# Design review: a nanobody against the 3-isopropylmalate dehydratase small subunit

The starting design was a 126-residue nanobody (VHH) set against a patch of strands and loops on the small subunit of 3-isopropylmalate dehydratase from Francisella philomiragia subsp. philomiragia. Nothing here was measured; every structure and outcome was computed.

Target sequence: MQAFKKLTSSAIPLWLSDIDTDMIIPANFLTQTTKDGYGKSLFHNLKEKDSSFIFNNPDYSNSEILIAGDNFGCGSSREHAVWALTQAGIKVIIAPSFSDIFFNNAAKNGLLLISLDKDTVKELCDKAEDPKFSMTVDLQEQTVNVDGSIYSFDYDPFRKDCLIRGLDDMTYLIEHLDIIKQFEQSQRG

Starting design: QVQLVESGGGLVQAGGSLRLSCAASGLVSDIHFIAWFRRAPGKEREFVAAILWSAGITYYADSVKGRFTISRDHAKNTVSLQMNSLRPEDTAVYYCAAGLRGGSNRLNTVEGYDYWGQGTRVTVSA

This is the structural model for those sequences.
């Protein structure tokens, strides 16, 4: 899992609510025995249905940030949806809300999910209609910076440390056993 | 609802120090961040410093970096602004403000803040 700290990128505007895991990666692409090769299948059916769908626009081909509507990642708990997003180059998703299961899957795979209020997300999404628009996401500081406007976001400290250091959940737990023991000993004194 | 009460303002000579305090009460669990803003005579309120309530991460306006320190005390539900190396241009009414979880998330503008204190005056003489 790659470490994440700070990112400056253009953003893909996808103002749709309830983007479920079947929309992200259709079930018929889940036959592979390896983790590779899901990126090209990202949003396959939407890309096929509509030639003007934003993921068909080459101006966003290098964008690492996705801006979306409410309840992103709803539906089934498939990690393949996260793999499709990350293999397509997405490192950050900004939305008003995410399904809990998708949030956990994303954190395990180094995909940063940022919840901001709906009006702010819509404003950022509208700005991203210009492919030259960019923003800076700083996980260490827990900020999104847009031309000097600083937005703060909450993030779980456990998952933050995992993302910053590029650790999976088991590796993180092992490393933090010693910290827990040291903390427990300091409370006695 | 959140109530904010500032204290610690006063008159100080240039190069001196003051410590401002902001006491938060009410539904403090709803607080996302607390900030200090200031309003100089004839100007609009400007951002000074902010702190994320739970994470303790701090942010400063460029004009105060290295001179001011914001800190929090969860046990007393207070936020402090230690102001060192004060200059006449720091003269202003200083306001404490709280931004709630679920609000605009914007920490360096007045629009990001749902609750405001009454302000405390700081005067820095030449």
């Amino acid at each position: 899992m790659q470490a994440f700290k700070k990112l400056t990128s253009s953003a893909i505007p996808l103002w749709l609510s309830d983007i479920d895991t079947d929309m992200i990666i259709p079930a018929n692409f889940l036959t592979q025995t390896t983790k590779d090769g899901y990126g090209k299948s990202l949003f396959h059916n939407l890309k096929e249905k509509d030639s003007s769908f934003i993921f068909n626009n080459p101006d966003y081909s290098n964008s690492e940030i996705l801006i979306a509507g409410d309840n992103f990642g709803c539906g089934s708990s498939r990690e393949h949806a996260v793999w499709a997003l990350t293999q397509a180059g997405i490192k950050v998703i900004i939305a008003p809300s995410f399904s809990d299961i998708f949030f956990n899957n994303a954190a395990k795979n180094g995909l940063l999910l940022i919840s901001l209020d709906k009006d702010t997300v819509k404003e950022l999404c509208d700005k991203a209609e210009d492919p030259k628009f960019s923003m800076t996401v700083d996980l260490q500081e827990q900020t999104v910076n847009v031309d000097g406007s600083i937005y703060s976001f909450d993030y779980d400290p456990f998952r933050k440390d995992c993302l910053i250091r590029g650790l999976d959940d088991m590796t993180y737990l092992i490393e933090h056993l010693d910290i827990i023991k040291q903390f427990e000993q300091s409370q006695r004194g | 609802q959140v109530q904010l009460v500032e204290s610690g303002g006063g008159l100080v000579q240039a190069g001196g120090s003051l410590r401002l305090s902001c006491a938060a009460s009410g539904l403090v669990s709803d607080i996302h961040f607390i900030a200090w803003f200031r309003r100089a005579p004839g100007k609009e309120r400007e951002f000074v410093a902010a702190i994320l309530w739970s994470a303790g991460i701090t942010y400063y306006a460029d004009s105060v970096k290295g001179r001011f320190t914001i800190s929090r005390d969860h046990a007393k539900n207070t936020v402090s602004l230690q102001m060192n190396s004060l200059r006449p241009e720091d003269t202003a009414v200083y306001y404490c403000a709280a931004g709630l979880r679920g609000g605009s998330n914007r920490l360096n503008t007045v629009e990001g803040y749902d609750y405001w204190g009454q302000g405390t005056r700081v005067t820095v003489s030449a």

Numbering runs sequentially along each chain and follows no antibody scheme.

The binder's CDR3 lay along the target strand that includes I150, Y151 and S152. Binder N105 and L107 made backbone-to-backbone hydrogen bonds with target S152 and I150, respectively. Between them, R106 rested on target Y151, while binder N108 hydrogen-bonded to the target backbone at G148 and I150. In CDR1, H32 and F33 met target S152, and target D154 was held by binder H32 and by R101 of CDR3. In CDR2, I57 and Y59 covered target E141 to T143.

## Step 1: S104A

This edit removed the hydroxyl from binder S104 in CDR3, whose backbone hydrogen-bonded to T120 on a target helix. The predicted call for S104A was worse, and the starting design remained the current lead.

The variant had no reliable pose from which to read contacts. Alanine could make the same backbone bond, so the hydroxyl may have mattered for the shape of the loop.

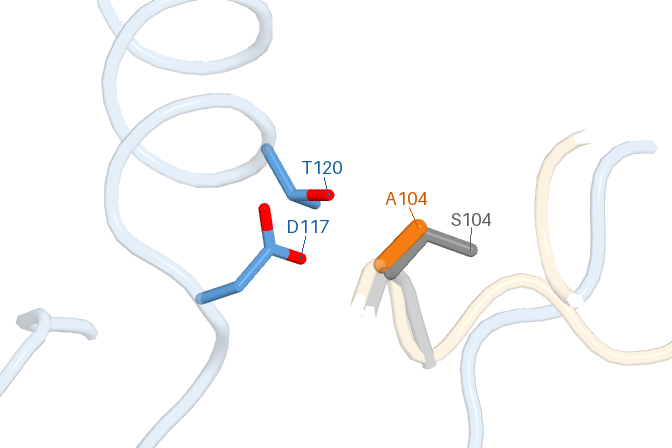
S104A is shown near target D117 and T120, with the old side chain in gray, the new one in orange and target residues in blue. Each close-up shows one of several predicted models, with close polar atoms joined by dashes; the text counts only contacts that most of the models share.

## Step 2: Y59A

Alanine replaced binder Y59 in CDR2, which hydrogen-bonded to the backbone of target E141 and lay against T143. Edited this way, the binder was predicted to bind far less strongly, and the edit was dropped.

No dependable placement on the target emerged. A methyl group can supply neither tyrosine's hydrogen bond nor its broad packing surface, and either loss could have contributed.

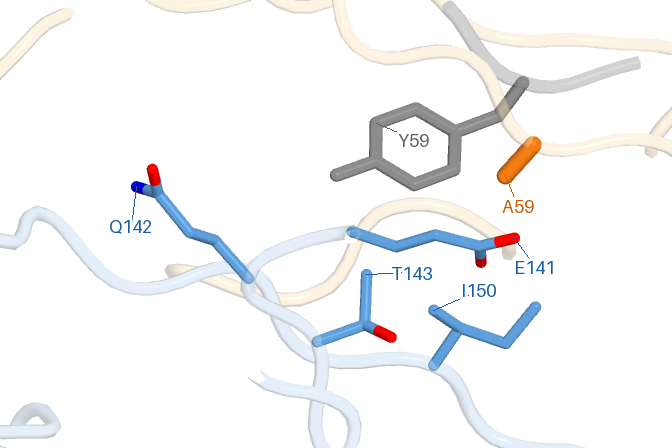
Y59A is shown with target E141, Q142, T143 and I150.

## Step 3: G103R

Binder G103 in CDR3, which only grazed target D117, became arginine. Introducing G103R kept predicted affinity about the same, and the current lead stayed.

Arginine also just brushed D117. No salt bridge formed despite the opposite charges, suggesting that the side chain was poorly placed to reach the acid.

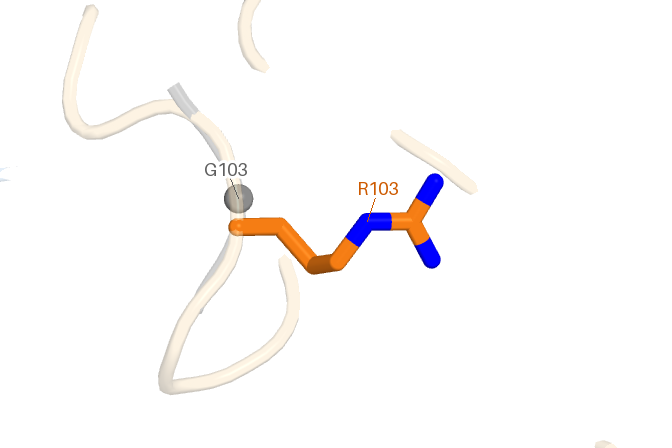
G103R is shown with no target residue close enough to be drawn.

## Step 4: G103T

The same glycine, at the fringe of target D117, became the small, branched threonine. The G103T mutation left modelled affinity essentially unchanged and was not carried forward.

Contact with D117 stayed marginal. Binder N105 gained packing against target Y151, as did binder L107 against target S152, while binder H32 lost its packing against target D154. With two very different replacements tolerated, position 103 appeared peripheral.

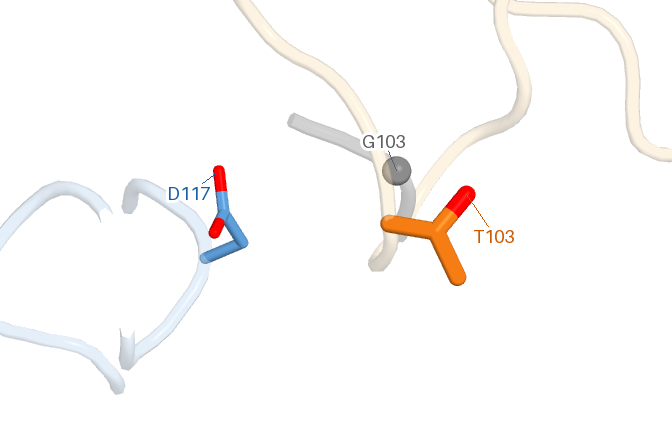
G103T is shown beside target D117.

## Step 5: I57V

This edit took one carbon from binder I57 in CDR2, which sat against target E141 and Q142. The computed call for I57V was far worse, so isoleucine stayed.

The complex could not be modelled with confidence, leaving the size of the loss unexplained. The extra reach of isoleucine may have been needed to seat CDR2 against these polar residues, whose side-chain carbons still offer packing surface.

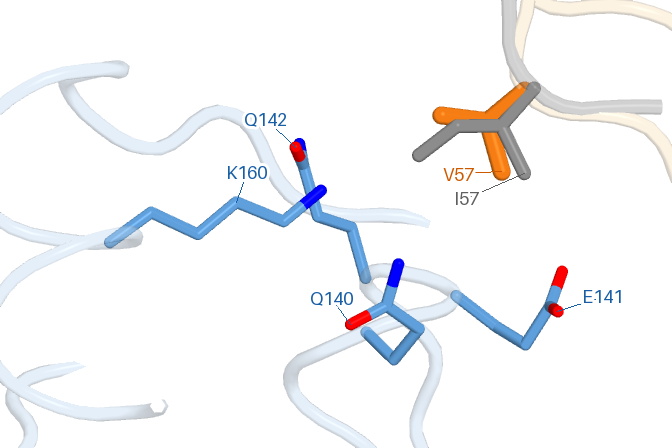
I57V is shown with target Q140, E141, Q142 and K160.

## Step 6: L107R

Arginine replaced binder L107 in CDR3, which paired its backbone with target I150 and also packed against it. With this edit, the binder was expected to bind much less strongly, and leucine was retained.

The variant found no convincing pose. Arginine has the same backbone groups, so the likely problem was a long, charged side chain where leucine had offered I150 a hydrophobic partner.

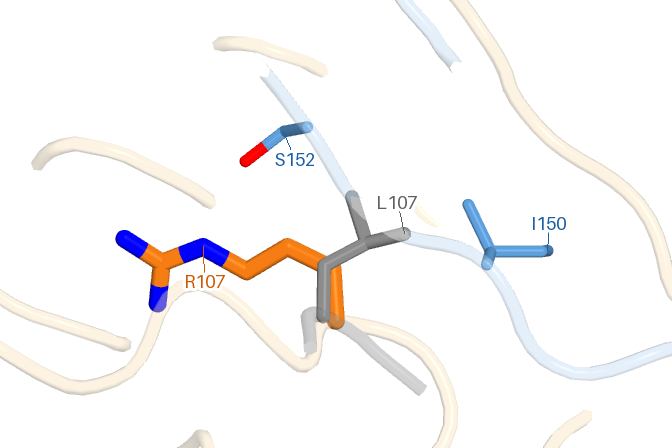
L107R is shown with target I150 and S152.

## Step 7: Y59L

Binder Y59, with its hydrogen bond to the target E141 backbone and its packing against T143, became leucine. Introducing Y59L sharply lowered predicted affinity, and the starting design remained the current lead.

Again the binder's position was uncertain. Taken with Y59A, this suggested that hydrophobic bulk alone was insufficient, though neither edit separated the value of the ring from that of its hydroxyl.

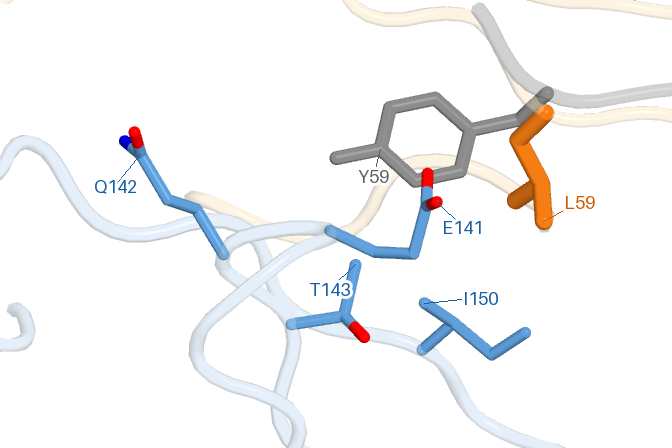
Y59L is shown with target E141, Q142, T143 and I150.

## Step 8: H32R

Binder H32 in CDR1, which lay against target S152 and D154 and hydrogen-bonded to the latter, became arginine. The H32R mutation boosted predicted affinity, and this variant became the current lead.

The local contacts did not explain the gain, since R32 touched S152 and D154 only lightly. Elsewhere, binder N105 and L107 gained packing against target Y151 and S152, respectively, but both contacts had also appeared with G103T without a net benefit. A dependable positive charge near acidic D154 may have helped.

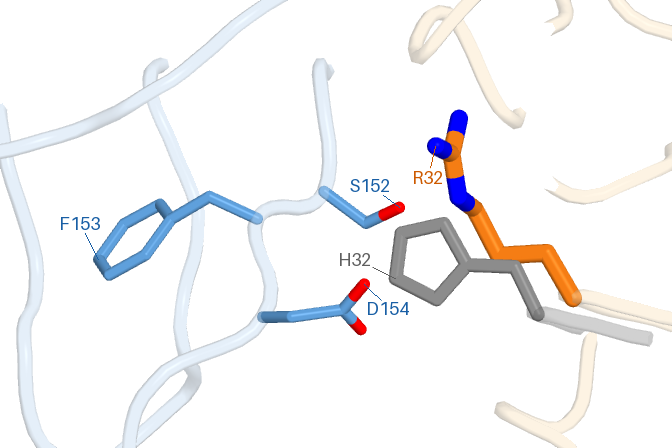
H32R is shown with target S152, F153 and D154.

## Step 9: N105S

Serine replaced binder N105 in CDR3. The asparagine had rested on target L116 and Y151, with its side chain hydrogen-bonded to the backbones of D117 and S152 and its own backbone bonded to both residues. The predicted call for N105S was better, making H32R+N105S the current lead.

Serine gave up the side-chain bond to the S152 backbone, kept the other contacts and added a hydrogen bond to the D117 side chain. Binder R32 now packed against target S152 and bonded to both its backbone and its hydroxyl. The shorter residue plausibly suited D117 better while leaving room for R32.

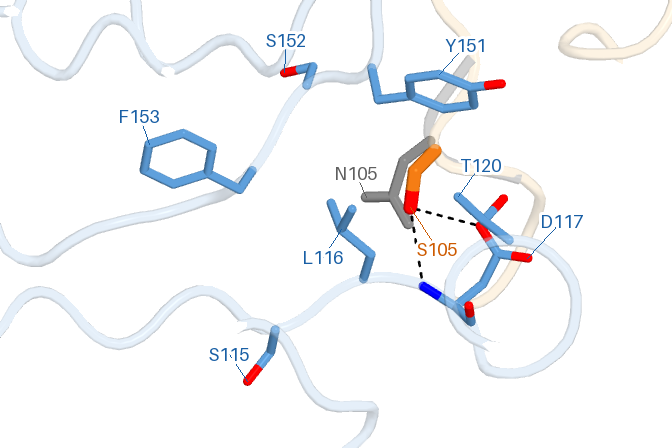
N105S is shown among target S115, L116, D117, T120, Y151, S152 and F153.

## Step 10: S105T

This edit added a methyl group to binder S105, which lay against target L116 and Y151 and hydrogen-bonded to D117 and S152. So edited, the binder was predicted to bind far less strongly, and serine stayed.

Threonine lost the Y151 packing and the side-chain bond to the D117 backbone, although binder L107 regained packing against target S152. The branch probably fitted poorly in a confined site.

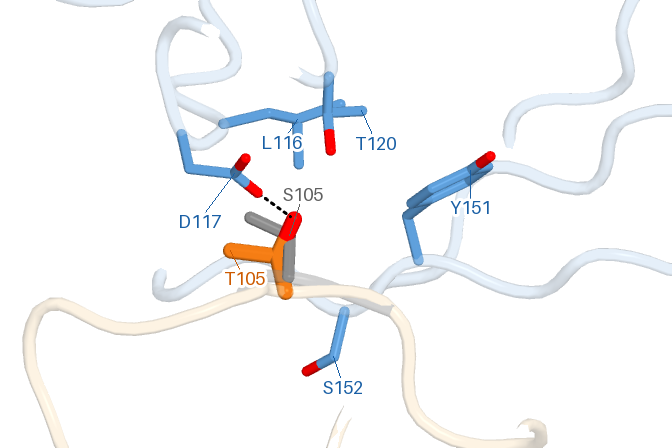
S105T is shown with target L116, D117, T120, Y151 and S152.

## Step 11: F33Q

Glutamine replaced binder F33 in CDR1, which had begun against target S152 but had no consistent target contact in the current lead. Introducing F33Q raised computed affinity, and H32R+F33Q+N105S became the current lead.

Q33 hydrogen-bonded to target S152, and binder I57 recovered packing against target E141. The gain could have come from these contacts or from removing a bulky, idle ring from polar surroundings.

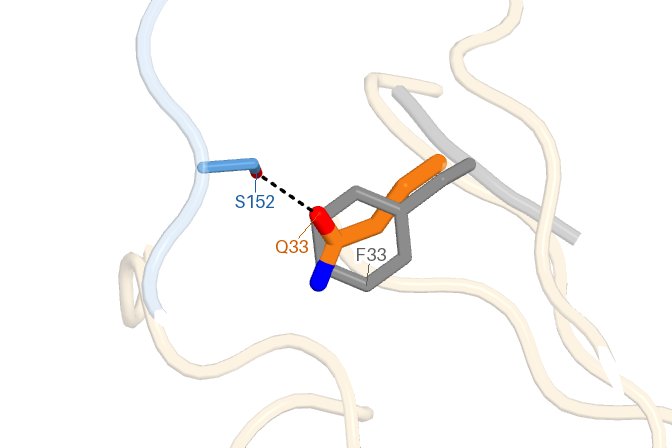
F33Q is shown beside target S152.

## Step 12: S105T with Q33 in place

Threonine was tried again at binder S105, which now packed against target L116 and still bonded to D117 and S152. The S105T mutation compromised predicted affinity, less severely than before, and was dropped.

T105 kept all of serine's contacts, and binder L52 gained packing against target S152, so the contacts did not account for the loss. Strain from accommodating the methyl group would fit both threonine results.

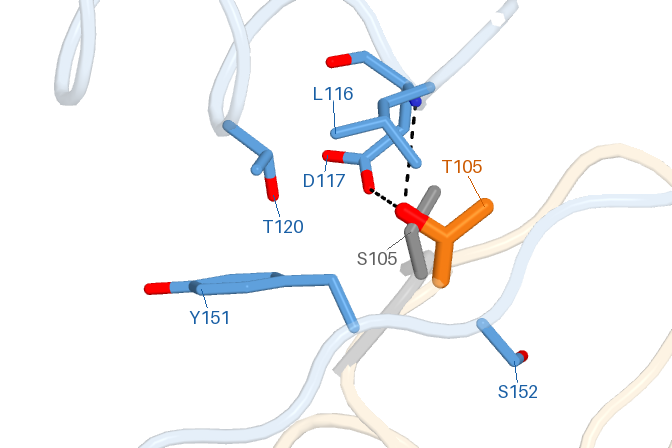
S105T is shown among target L116, D117, T120, Y151 and S152.

## Step 13: R101S

Serine replaced binder R101 in CDR3, whose initial salt bridge with target D154 had faded to a glancing contact. The computed call for R101S was no real difference, and the current lead stayed.

S101 made no lasting contact with the target. R101 seemed dispensable by this stage, perhaps because binder R32 supplied a positive charge near D154.

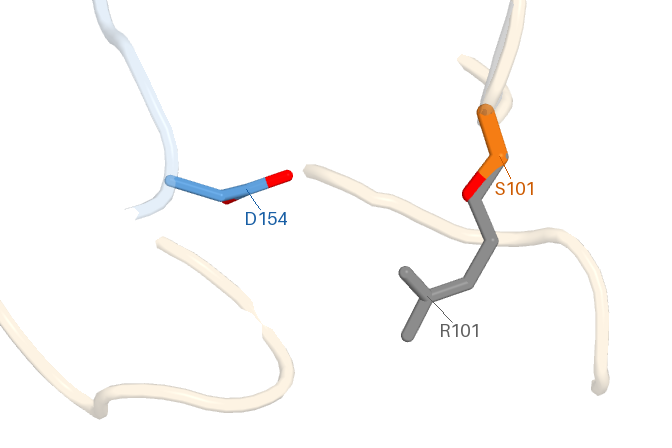
R101S is shown near target D154.

## Step 14: Q33T

Binder Q33, hydrogen-bonded to target S152, became the shorter threonine. With this edit, the binder was expected to bind about as strongly, and glutamine was kept.

T33 had no persistent target contact, so the hydrogen bond appeared optional. This suggested that F33Q had helped mainly by removing phenylalanine.

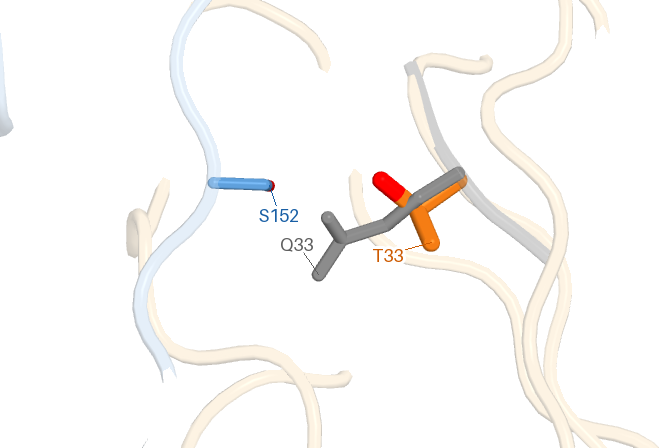
Q33T is shown beside target S152.

## Step 15: S105F

Phenylalanine replaced binder S105, whose hydroxyl bonded to both the backbone and the side chain of target D117. Introducing S105F greatly lowered predicted affinity, and the edit was dropped.

F105 kept the bonds made by its own backbone and lay against target L116 and D117, but both hydroxyl bonds were gone. A large nonpolar ring beside an acid probably added a chemical mismatch to the crowding inferred for threonine.

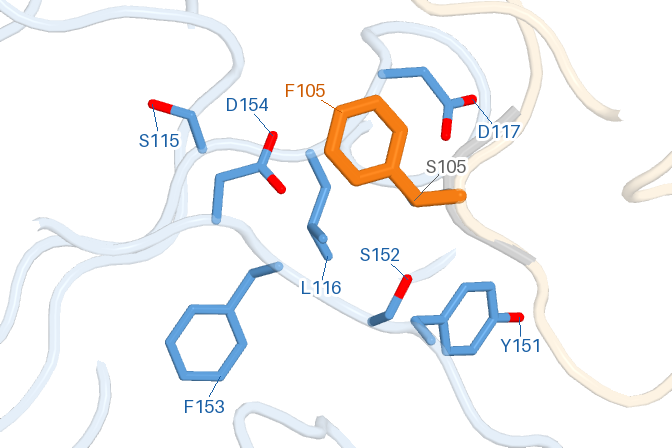
S105F is shown among target S115, L116, D117, Y151, S152, F153 and D154.

## The final design: H32R+F33Q+N105S

The best design overall carried H32R+F33Q+N105S and was predicted to be a far better binder than the starting design.

Final design: QVQLVESGGGLVQAGGSLRLSCAASGLVSDIRQIAWFRRAPGKEREFVAAILWSAGITYYADSVKGRFTISRDHAKNTVSLQMNSLRPEDTAVYYCAAGLRGGSSRLNTVEGYDYWGQGTRVTVSA

Its modelled interface was well defined and retained the original CDR2 contacts and CDR3 strand pairing. Binder R32 and Q33 both hydrogen-bonded to target S152, and R32 formed a salt bridge with target D154. Binder R106, though never edited, now had a salt bridge with target E123 and a hydrogen bond to Y151.

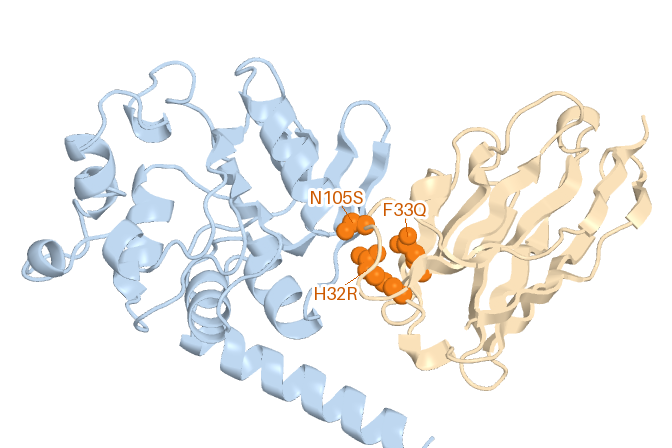
The final complex is shown with the target in pale blue, the binder in pale orange and the side chains changed by H32R+F33Q+N105S as orange spheres.

## What this target wants from a binder

The predictions favored a CDR3 that paired its backbone with target I150 and S152. Binder position 105 did best with a small, unbranched serine bonding to target D117, ahead of asparagine, threonine and phenylalanine. Position 107 favored hydrophobic leucine over arginine. Binder R106 and N108 also carried contacts, but no alternatives were tested.

In CDR2, the predictions favored the full length of I57 and the hydroxyl-bearing ring of Y59 against target E141 to T143. In CDR1, they favored arginine at 32, near target S152 and D154, and a polar residue over phenylalanine at 33. Binder positions 101 and 103 tolerated the replacements tried, without gain. The changes predicted to be worth avoiding were trimming I57 or Y59, removing the S104 hydroxyl, adding bulk or branching at 105, and placing a long, charged side chain at 107.